# An antibody Fv against a Pseudomonas DUF3144 protein

The target is a DUF3144 domain-containing protein from Pseudomonas, and the sequence used may represent only one domain of it.

Target sequence: MQTTDTALNSNTANAAALSQRLEAINEHVKASSASPAFKDATLKAGLAYAIFLTELEEGGTAHSEEQIQHLLERTEQHCHLYETEFTNLVKGSSEDE

The binder is an antibody Fv, with heavy (HC) and light (LC) variable domains.

Starting design: VH: EVKLLESGGGLVQPGGSLKLSCAASGFSIRFKYINWVRQAPGKGLEWIGEILTAMGYTNYTPSLKDKFIISRDNAKNTLYLQMIKVRSEDTALYYCVRLVSPYGNSASWGQGTLVTVSA VL: QAVVTQESALTTSPGETVTLTCRSSTGAVTDGNGANWVQEKPDHLFTGLIGGTSNRIPGVPARFSGSLIGDKAALTITGAQTEDEAIYFCALKFDDVWVFGGGTKLTVL

Folding the sequences together gives this model.
Amino acid sequence: MQTTDTALNSNTANAAALSQRLEAINEHVKASSASPAFKDATLKAGLAYAIFLTELEEGGTAHSEEQIQHLLERTEQHCHLYETEFTNLVKGSSEDE
Amino acid sequence: EVKLLESGGGLVQPGGSLKLSCAASGFSIRFKYINWVRQAPGKGLEWIGEILTAMGYTNYTPSLKDKFIISRDNAKNTLYLQMIKVRSEDTALYYCVRLVSPYGNSASWGQGTLVTVSA
Amino acid sequence: QAVVTQESALTTSPGETVTLTCRSSTGAVTDGNGANWVQEKPDHLFTGLIGGTSNRIPGVPARFSGSLIGDKAALTITGAQTEDEAIYFCALKFDDVWVFGGGTKLTVL
Repeated sequence: MQTTDTALNSNTANAAALSQRLEAINEHVKASSASPAFKDATLKAGLAYAIFLTELEEGGTAHSEEQIQHLLERTEQHCHLYETEFTNLVKGSSEDE
Repeated sequence: EVKLLESGGGLVQPGGSLKLSCAASGFSIRFKYINWVRQAPGKGLEWIGEILTAMGYTNYTPSLKDKFIISRDNAKNTLYLQMIKVRSEDTALYYCVRLVSPYGNSASWGQGTLVTVSA
Repeated sequence: QAVVTQESALTTSPGETVTLTCRSSTGAVTDGNGANWVQEKPDHLFTGLIGGTSNRIPGVPARFSGSLIGDKAALTITGAQTEDEAIYFCALKFDDVWVFGGGTKLTVL
């Protein structure tokens, strides 16, 4: 259970959750049977998001609040697209409980 | 307490190789930039390179690019510096360091790990 | 390759204000260069002081401050103390490469 702390802003909590998803996507695509070109494109597209999330998790960034929200949304869209289009198993395969 | 602790230094012959370790404690190395820095006897600090741990991407001082390989094992919370075909000028104290971004936390500098290259 | 230049040596006295500078060969130093300041005391005891131009690392005495002055990054010690006698390095980031300056030997007499 995540404990909310006023010293942590909502952007940091969102970044932590997206970091876990992005890390899982990295590992899944590396292990997949996808073409080398698809793997390279997927990891390259995720690199800018990994840099942004790293800066945010280190306690902030030079980005404005509006830019932070936009980048968090773009990061979520990247994760969502991969999770639904390439690895549908992630969404539902562990739900036998 | 946040710490980065270097190990794996020692005596190595010219042309040999050596792999240094940097164990992190008190924080996760995931989604961090971690740096390697060295100081040769009587010299200043030289930045070797960094790693973005999330993706394993590395950047190096251009003149050192072919001499070192930085890597990490996120599960072990550990970074590595592989030294390749060492030469006498590679004798130095080697440090792993978080150089502080405007918004980041910093780790303490340790005492480093000494690499001595001797025939 | 960018070169980062610092004064080789400076002398001050207890209670004085002294400013160390950090110059880039490529042009004016900006916040984008993320200046870091590090103190070296004998025997190779390194302590981070400032990161991101002006952010004092937790635990560092308030007399240490970082700024941009003109085209340079600067470390200012307001009210220098005898224990501040040390070598001070700056580091600047150029794209994805950090470059250290040669260090400034500060003597406090």

The site comprises two helical stretches, Ala15 to Glu27 and Leu43 to Glu58, and the loop from Gly60 to Ala62. Small and hydrophobic side chains lie among several glutamates. Binder residues carry a chain label here, while unlabelled residues belong to the target. Numbering runs sequentially along each chain rather than following an antibody scheme. All structures and binding effects described are computed, not measured.

In the starting model, HC Phe31 contacts both helical stretches, HC Met55 lies against Asn26, Leu43, Leu47 and Ala50, and HC Tyr103 rests on the loop. HC Arg30 and HC Arg98 form salt bridges with Glu23 and Glu58, respectively.

## Trial 1: HC F31I, A54V and S101G

Together, HC F31I, A54V and S101G are predicted to make the Fv bind more tightly. In CDR-H1, HC Ile31 keeps the phenylalanine's contacts with Ser19, Leu53 and Thr54, gives up Glu23 and Ala50, and reaches Glu57. In CDR-H2, where alanine only grazed the target, HC Val54 now packs against Ser19, Glu23 and Ala50. HC Gly101 forfeits the serine's hydrogen bond to Glu58.

Valine seems to take over surface that the ring vacates, although no substitution can be credited separately. All three enter the running best.

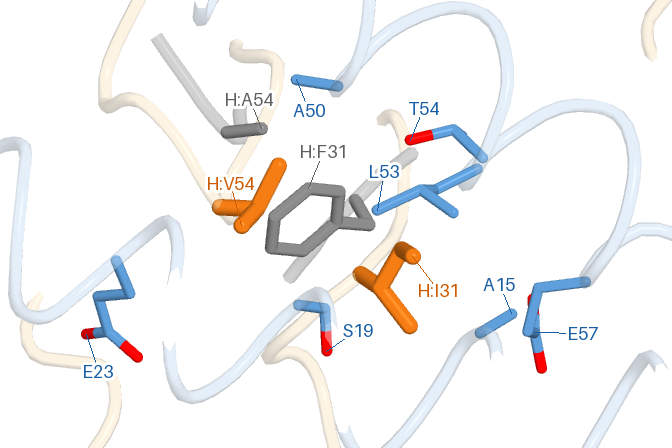
HC F31I and A54V near Ser19, Glu23, Ala50 and Thr54, with old side chains in gray, new ones in orange and target residues in blue. In every panel, a dashed line is a polar contact in that particular model; the text follows the consensus of the predictions, so the two can differ.

## Trial 2: HC L52F and M55I

With HC L52F and M55I, the Fv is predicted to bind far more weakly. In the running best, HC Leu52 covers Ala50 and Thr54, while HC Met55 contacts Asn26, Leu43, Gly46, Leu47 and Ala50 and makes a backbone hydrogen bond to Asn26. The variant has no reliable pose. Both changes preserve hydrophobicity, so shape may be at fault, but the pair does not reveal at which position.

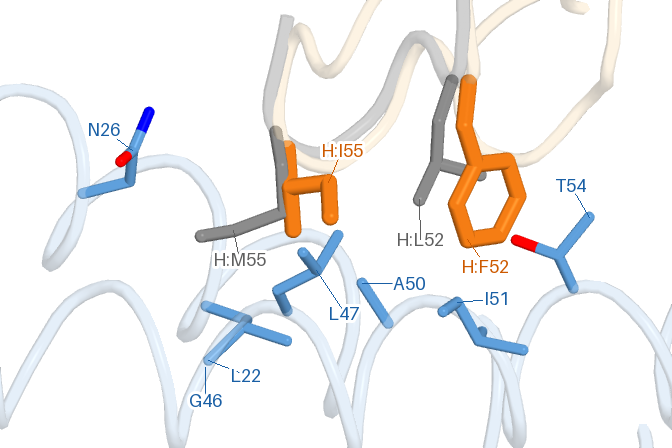
HC L52F and M55I, overlaid on the earlier pose, near Asn26, Leu47, Ala50 and Thr54.

## Trial 3: HC I31Y

The HC I31Y variant is predicted to bind much more weakly. Isoleucine fits among Ser19, Leu53, Thr54 and Glu57, whereas tyrosine yields no dependable placement. With HC Val54 now occupying nearby surface, there may be too little room for a ring.

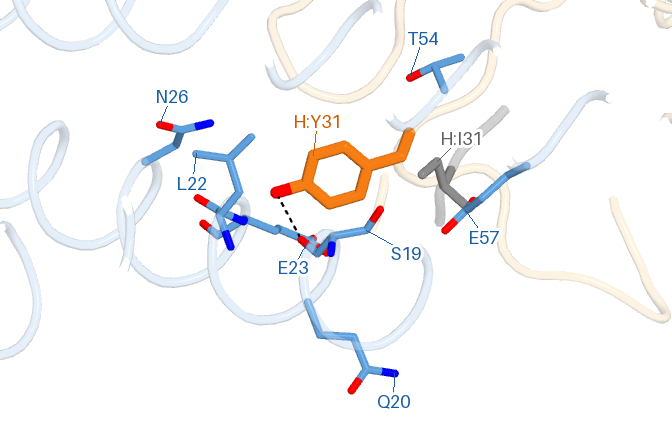
HC I31Y with Ser19, Glu23, Thr54 and Glu57.

## Trial 4: HC L52D

HC L52D gives an Fv that is predicted to bind far more weakly. Leucine shields Ala50 and Thr54, and with aspartate the binding mode becomes uncertain. A short carboxylate would probably shed water here without finding a positive partner, while also surrendering hydrophobic contact.

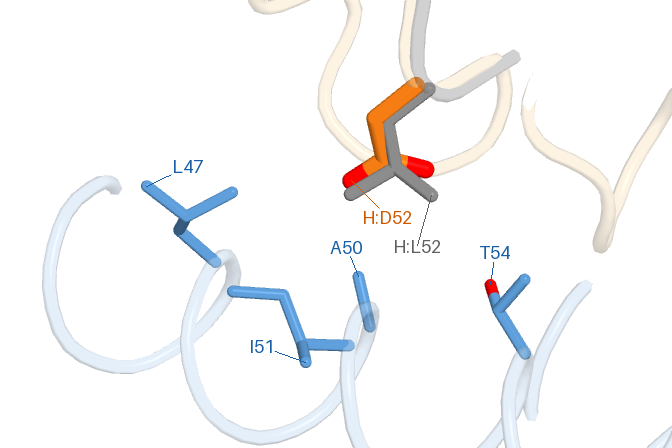
HC L52D, superimposed on the earlier pose, beside Ala50, Ile51 and Thr54.

## Trial 5: HC I31R, Y33V and Y103F

The combination of HC I31R, Y33V and Y103F is predicted to bind much more weakly. The original residues contact, in turn, the surface around Ser19 and Leu53, Thr54, and the loop. No trustworthy complex emerges to show what replaces these contacts. Arginine may be too long for its position, or valine too short, but the effects are entangled.

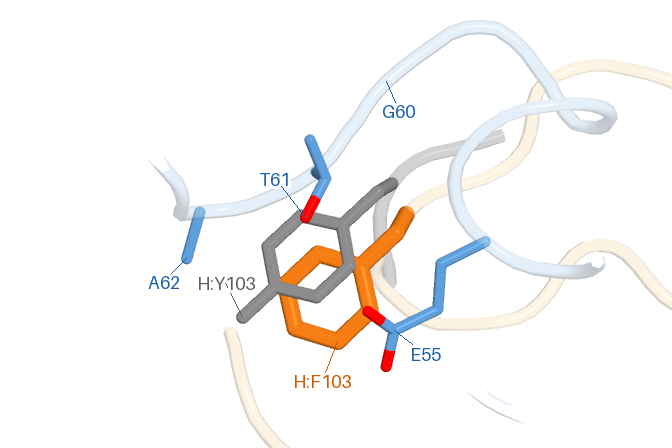
HC Y103F, placed on the earlier pose, near Gly60, Thr61 and Ala62.

## Trial 6: HC Y103F

With HC Y103F alone, the Fv is predicted to bind about as tightly as the running best, which is retained. The CDR-H3 ring still rests on Gly60, Thr61 and Ala62 and adds a contact with Glu55. The hydroxyl thus appears dispensable, and the loss in trial 5 more likely involves HC positions 31 or 33.

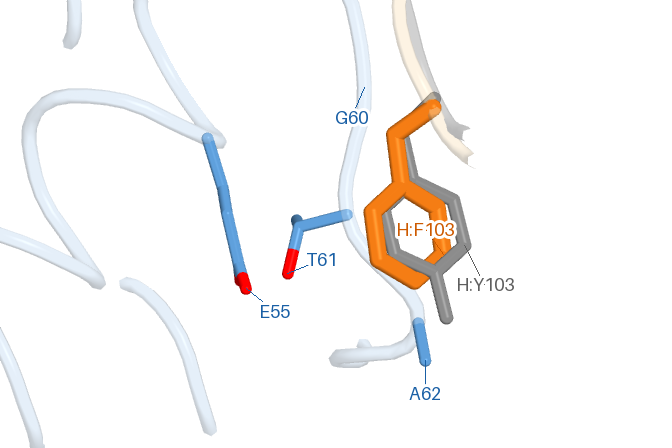
HC Y103F with Glu55, Gly60, Thr61 and Ala62.

## Trial 7: HC Y57L and Y103D

Pairing HC Y57L with Y103D produces a design predicted to bind far more weakly. Two rings disappear, one from Leu47 and one from the target loop, and the variant cannot be placed with confidence. Aspartate also brings negative charge toward a glutamate-rich stretch. Lost packing and repulsion are both plausible causes.

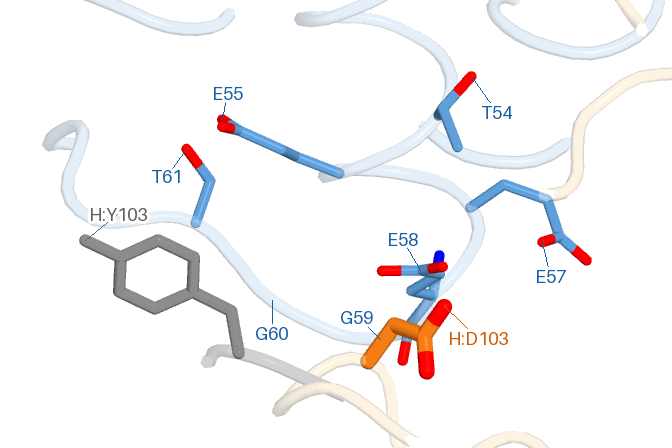
HC Y103D, overlaid on the earlier pose, near Glu55, Glu57, Glu58 and Gly60.

## Trial 8: HC L52Y

HC L52Y leaves predicted binding essentially unchanged and is not adopted. Tyrosine keeps Thr54 and exchanges Ala50 for Ile51. Elsewhere, HC Val54 gains Leu22, but packing is lost between HC Arg30 and Gln20, HC Tyr33 and Thr54, and HC Asn74 and Glu23. The gains and losses seem to cancel. Since a ring can fit here, bulk alone does not explain trial 2.

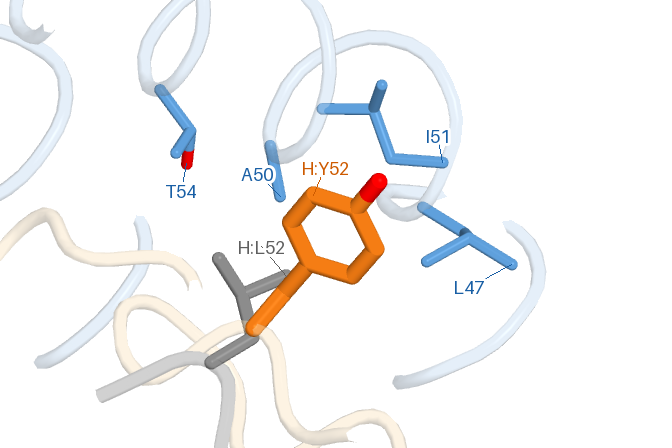
HC L52Y beside Leu47, Ala50, Ile51 and Thr54.

## Trial 9: HC R30V, L52I and G101D

An Fv carrying HC R30V, L52I and G101D is predicted to bind much more weakly. Valine cannot reproduce the arginine's salt bridge to Glu23, isoleucine moves the branch point of the side chain covering Ala50 and Thr54, and aspartate introduces a like charge near Glu58. Any of these could matter, and no convincing pose is available to distinguish them.

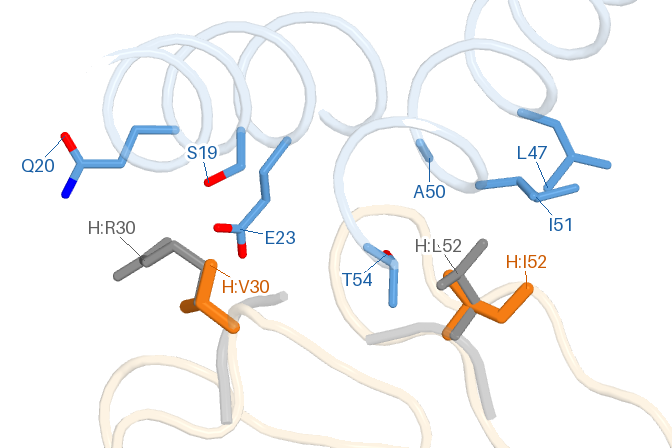
HC R30V and L52I, set on the earlier pose, near Glu23, Ala50 and Thr54.

## Trial 10: HC L52T

With HC L52T, the design is predicted to bind far more weakly, and its position on the target is unresolved. Threonine is uncharged, but it is shorter and more polar than leucine. Covering the surface at Ala50 and Thr54 apparently needs the nonpolar reach that leucine and tyrosine share.

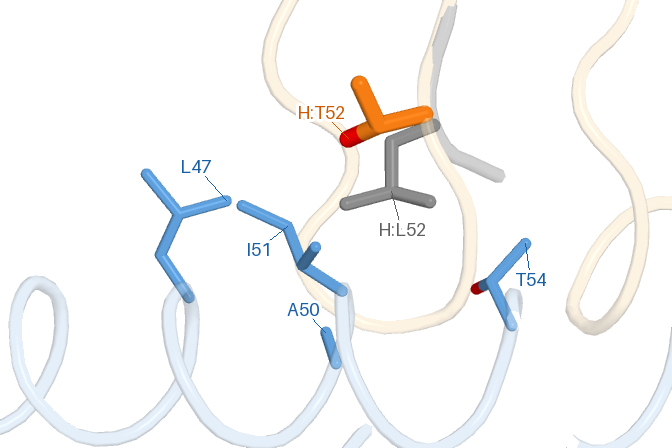
HC L52T, superimposed on the earlier pose, with Ala50, Ile51 and Thr54.

## Trial 11: HC I34L and V100P

The HC I34L and V100P variant is predicted to bind more tightly. Neither position touches the target consistently, before or after, although HC Leu52 gains contact with Ile51. Direct contacts therefore explain little. Leucine might adjust the support beneath CDR-H1, or proline might stiffen CDR-H3. Both substitutions join the running best.

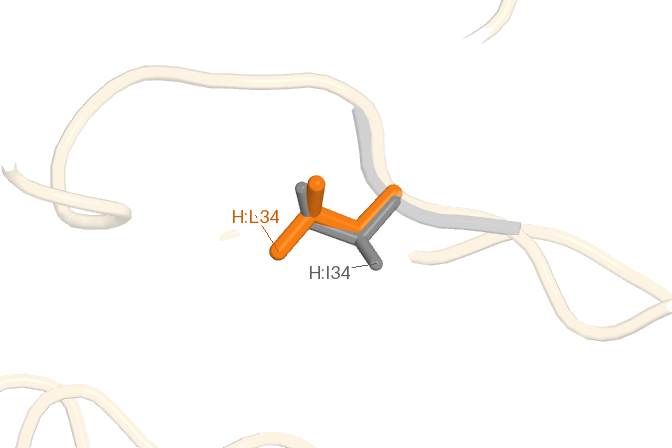
HC I34L, with no target residue close enough to be drawn.

## Trial 12: HC V54R

After HC V54R, the Fv is predicted to bind much more weakly. Valine sits against Ser19 and Ala50, between the helical stretches, whereas arginine leaves the docking uncertain. Despite the target's many glutamates, this spot probably lacks room for a long, charged side chain.

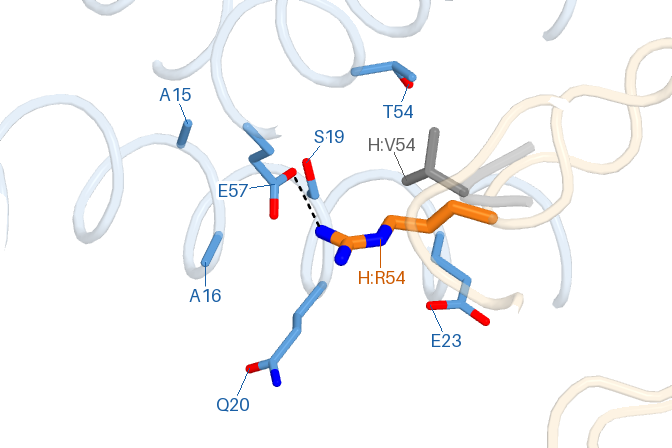
HC V54R near Ser19, Glu23, Thr54 and Glu57.

## Trial 13: HC L52E

The HC L52E design is predicted to bind far more weakly. Leucine now spans Ala50, Ile51 and Thr54, and glutamate supports no reliable pose. It is longer than aspartate yet meets the same fate, which suggests that reach cannot compensate for a carboxylate on this largely nonpolar surface.

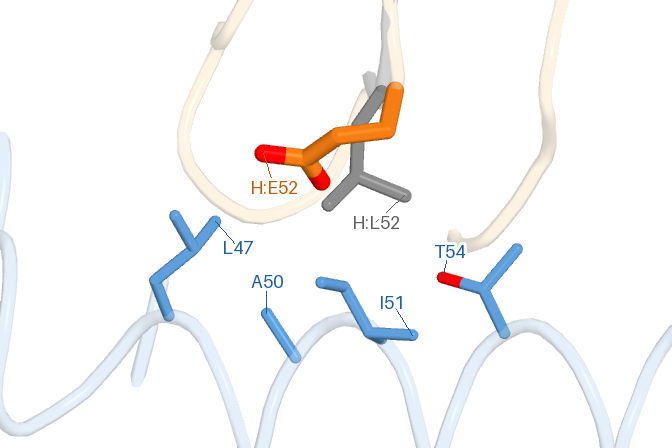
HC L52E, overlaid on the earlier pose, beside Ala50, Ile51 and Thr54.

## Trial 14: HC R30K, M55V and Y57N

With HC R30K, M55V and Y57N together, the Fv is predicted to bind much more weakly, and no pose is well supported. Lysine preserves the charge that pairs with Glu23, though not its geometry. Valine and asparagine both shrink side chains that cover Leu47. Thinner hydrophobic packing is a reasonable explanation, but the substitutions cannot be separated.

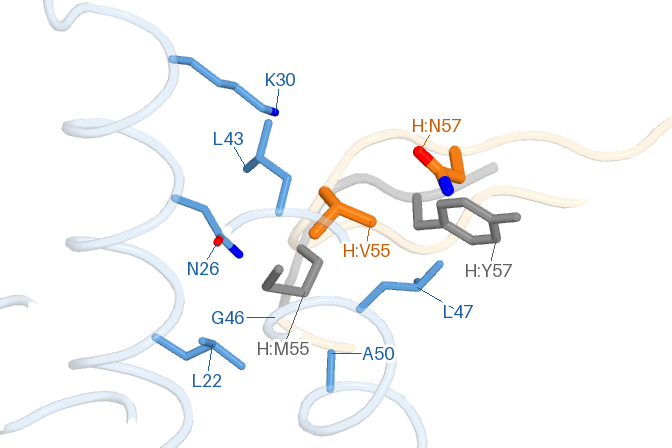
HC M55V and Y57N near Asn26, Leu43, Leu47 and Ala50.

## Trial 15: HC M55I

On its own, HC M55I is predicted to make the Fv bind far more tightly. Isoleucine retains packing against Asn26, Leu43, Leu47 and Ala50 and adds Leu22, while HC Tyr57 gains Leu43. The contact with Gly46 and the backbone hydrogen bond to Asn26 disappear, as does the packing of HC Arg30 against Gln20.

A branched side chain, less flexible than methionine, seems to suit this cluster of leucines, and it enters the running best. The result casts suspicion on HC L52F in trial 2, although the background has since changed.

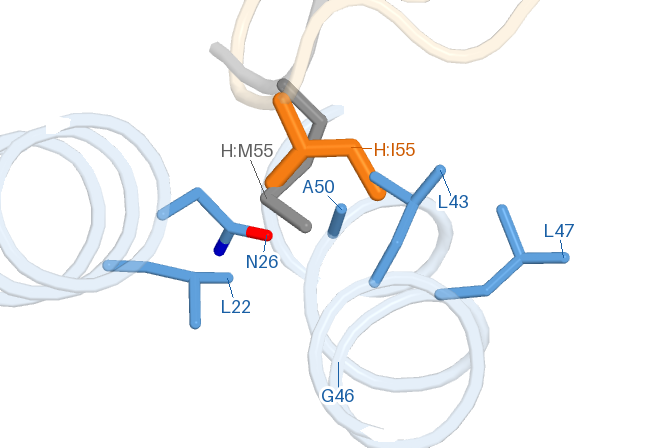
HC M55I among Leu22, Asn26, Leu43, Leu47 and Ala50.

## Trial 16: HC Y33L

The HC Y33L variant is predicted to bind about as well as the running best and is not kept. Tyrosine packs against Thr54, which leucine only brushes, while HC Ile31 picks up Leu53. Either the ring contributes little or the neighboring gain offsets its loss.

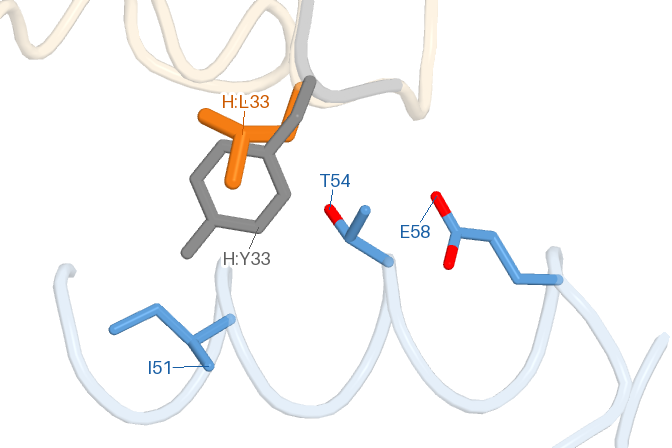
HC Y33L near Ile51, Thr54 and Glu58.

## Trial 17: HC I31T and Y103W

HC I31T with Y103W makes no appreciable difference to predicted binding, so the running best stands. Threonine preserves the contacts with Ser19, Thr54 and Glu57, adds Leu53, and hydrogen-bonds to Ser19. Tryptophan covers the same loop residues as tyrosine. Each keeps a feature of its predecessor, branching or aromaticity, and both appear tolerated, though opposing effects could be hidden.

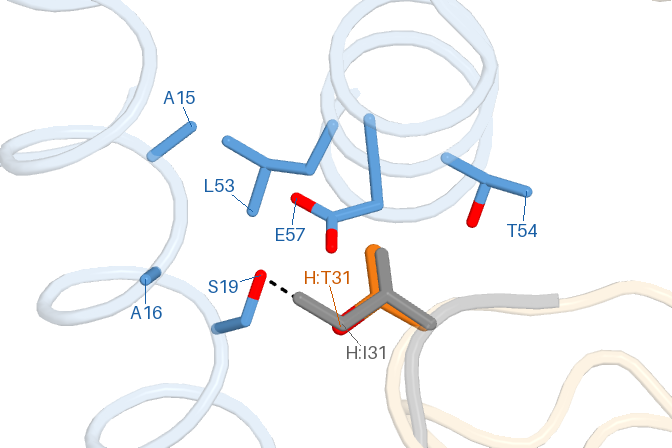
HC I31T with Ser19, Leu53, Thr54 and Glu57.

## Trial 18: HC I31F

Restoring the original residue with HC I31F gives an Fv predicted to bind far more weakly. Phenylalanine keeps Ser19 and Glu57 but loses Thr54 and instead touches Ala16. It does not recover its starting contacts with Glu23, Ala50 and Leu53. As with tyrosine, the remodelled interface seems unable to seat a ring here.

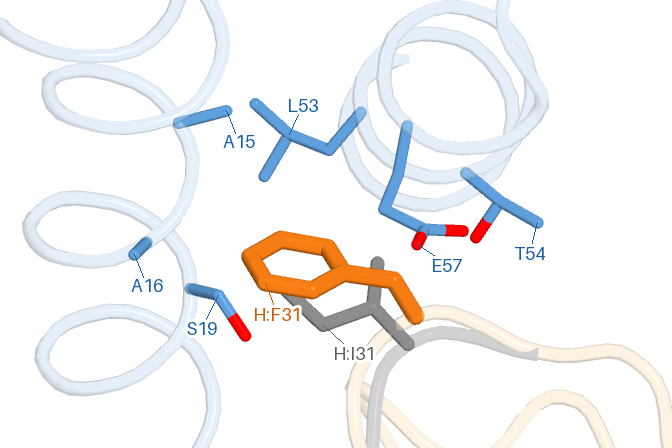
HC I31F near Ala16, Ser19, Thr54 and Glu57.

## What the predictions favor

The best design is that of trial 15, carrying HC F31I, I34L, A54V, M55I, V100P and S101G with the LC unchanged. Its modelled interface is confident, and it is predicted to bind far more tightly than the starting Fv.

Final design: VH: EVKLLESGGGLVQPGGSLKLSCAASGFSIRIKYLNWVRQAPGKGLEWIGEILTVIGYTNYTPSLKDKFIISRDNAKNTLYLQMIKVRSEDTALYYCVRLPGPYGNSASWGQGTLVTVSA VL: QAVVTQESALTTSPGETVTLTCRSSTGAVTDGNGANWVQEKPDHLFTGLIGGTSNRIPGVPARFSGSLIGDKAALTITGAQTEDEAIYFCALKFDDVWVFGGGTKLTVL

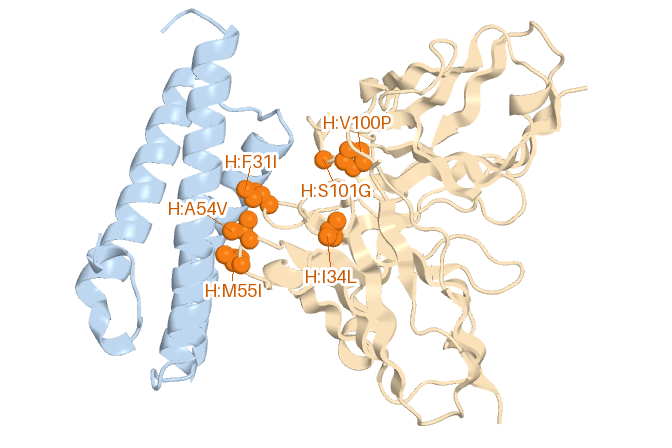
The final complex, with the target in pale blue, the binder in pale orange and side chains that differ from the start as orange spheres.

The predictions favor a hydrophobic CDR-H2 core. HC Ile55, the clearest individual gain, meets Leu22, Leu43, Leu47 and Ala50, flanked by a compact HC Val54 and by HC Tyr57. HC position 52 needs nonpolar reach across Ile51 and Thr54, supplied by leucine or tyrosine. HC position 31 suits a compact, branched residue, and HC position 103 accepts different aromatic rings against the loop. Away from the contacts, HC Leu34 and HC Pro100 are favored as a pair.

Around the core, the model pairs HC Arg30 with Glu23, HC Lys32 with Glu57 and the framework's HC Arg72 with Glu27, although no trial isolates these salt bridges. The choices to avoid are rings at HC position 31 in this setting, acidic or short polar residues at HC position 52, and arginine at HC position 54.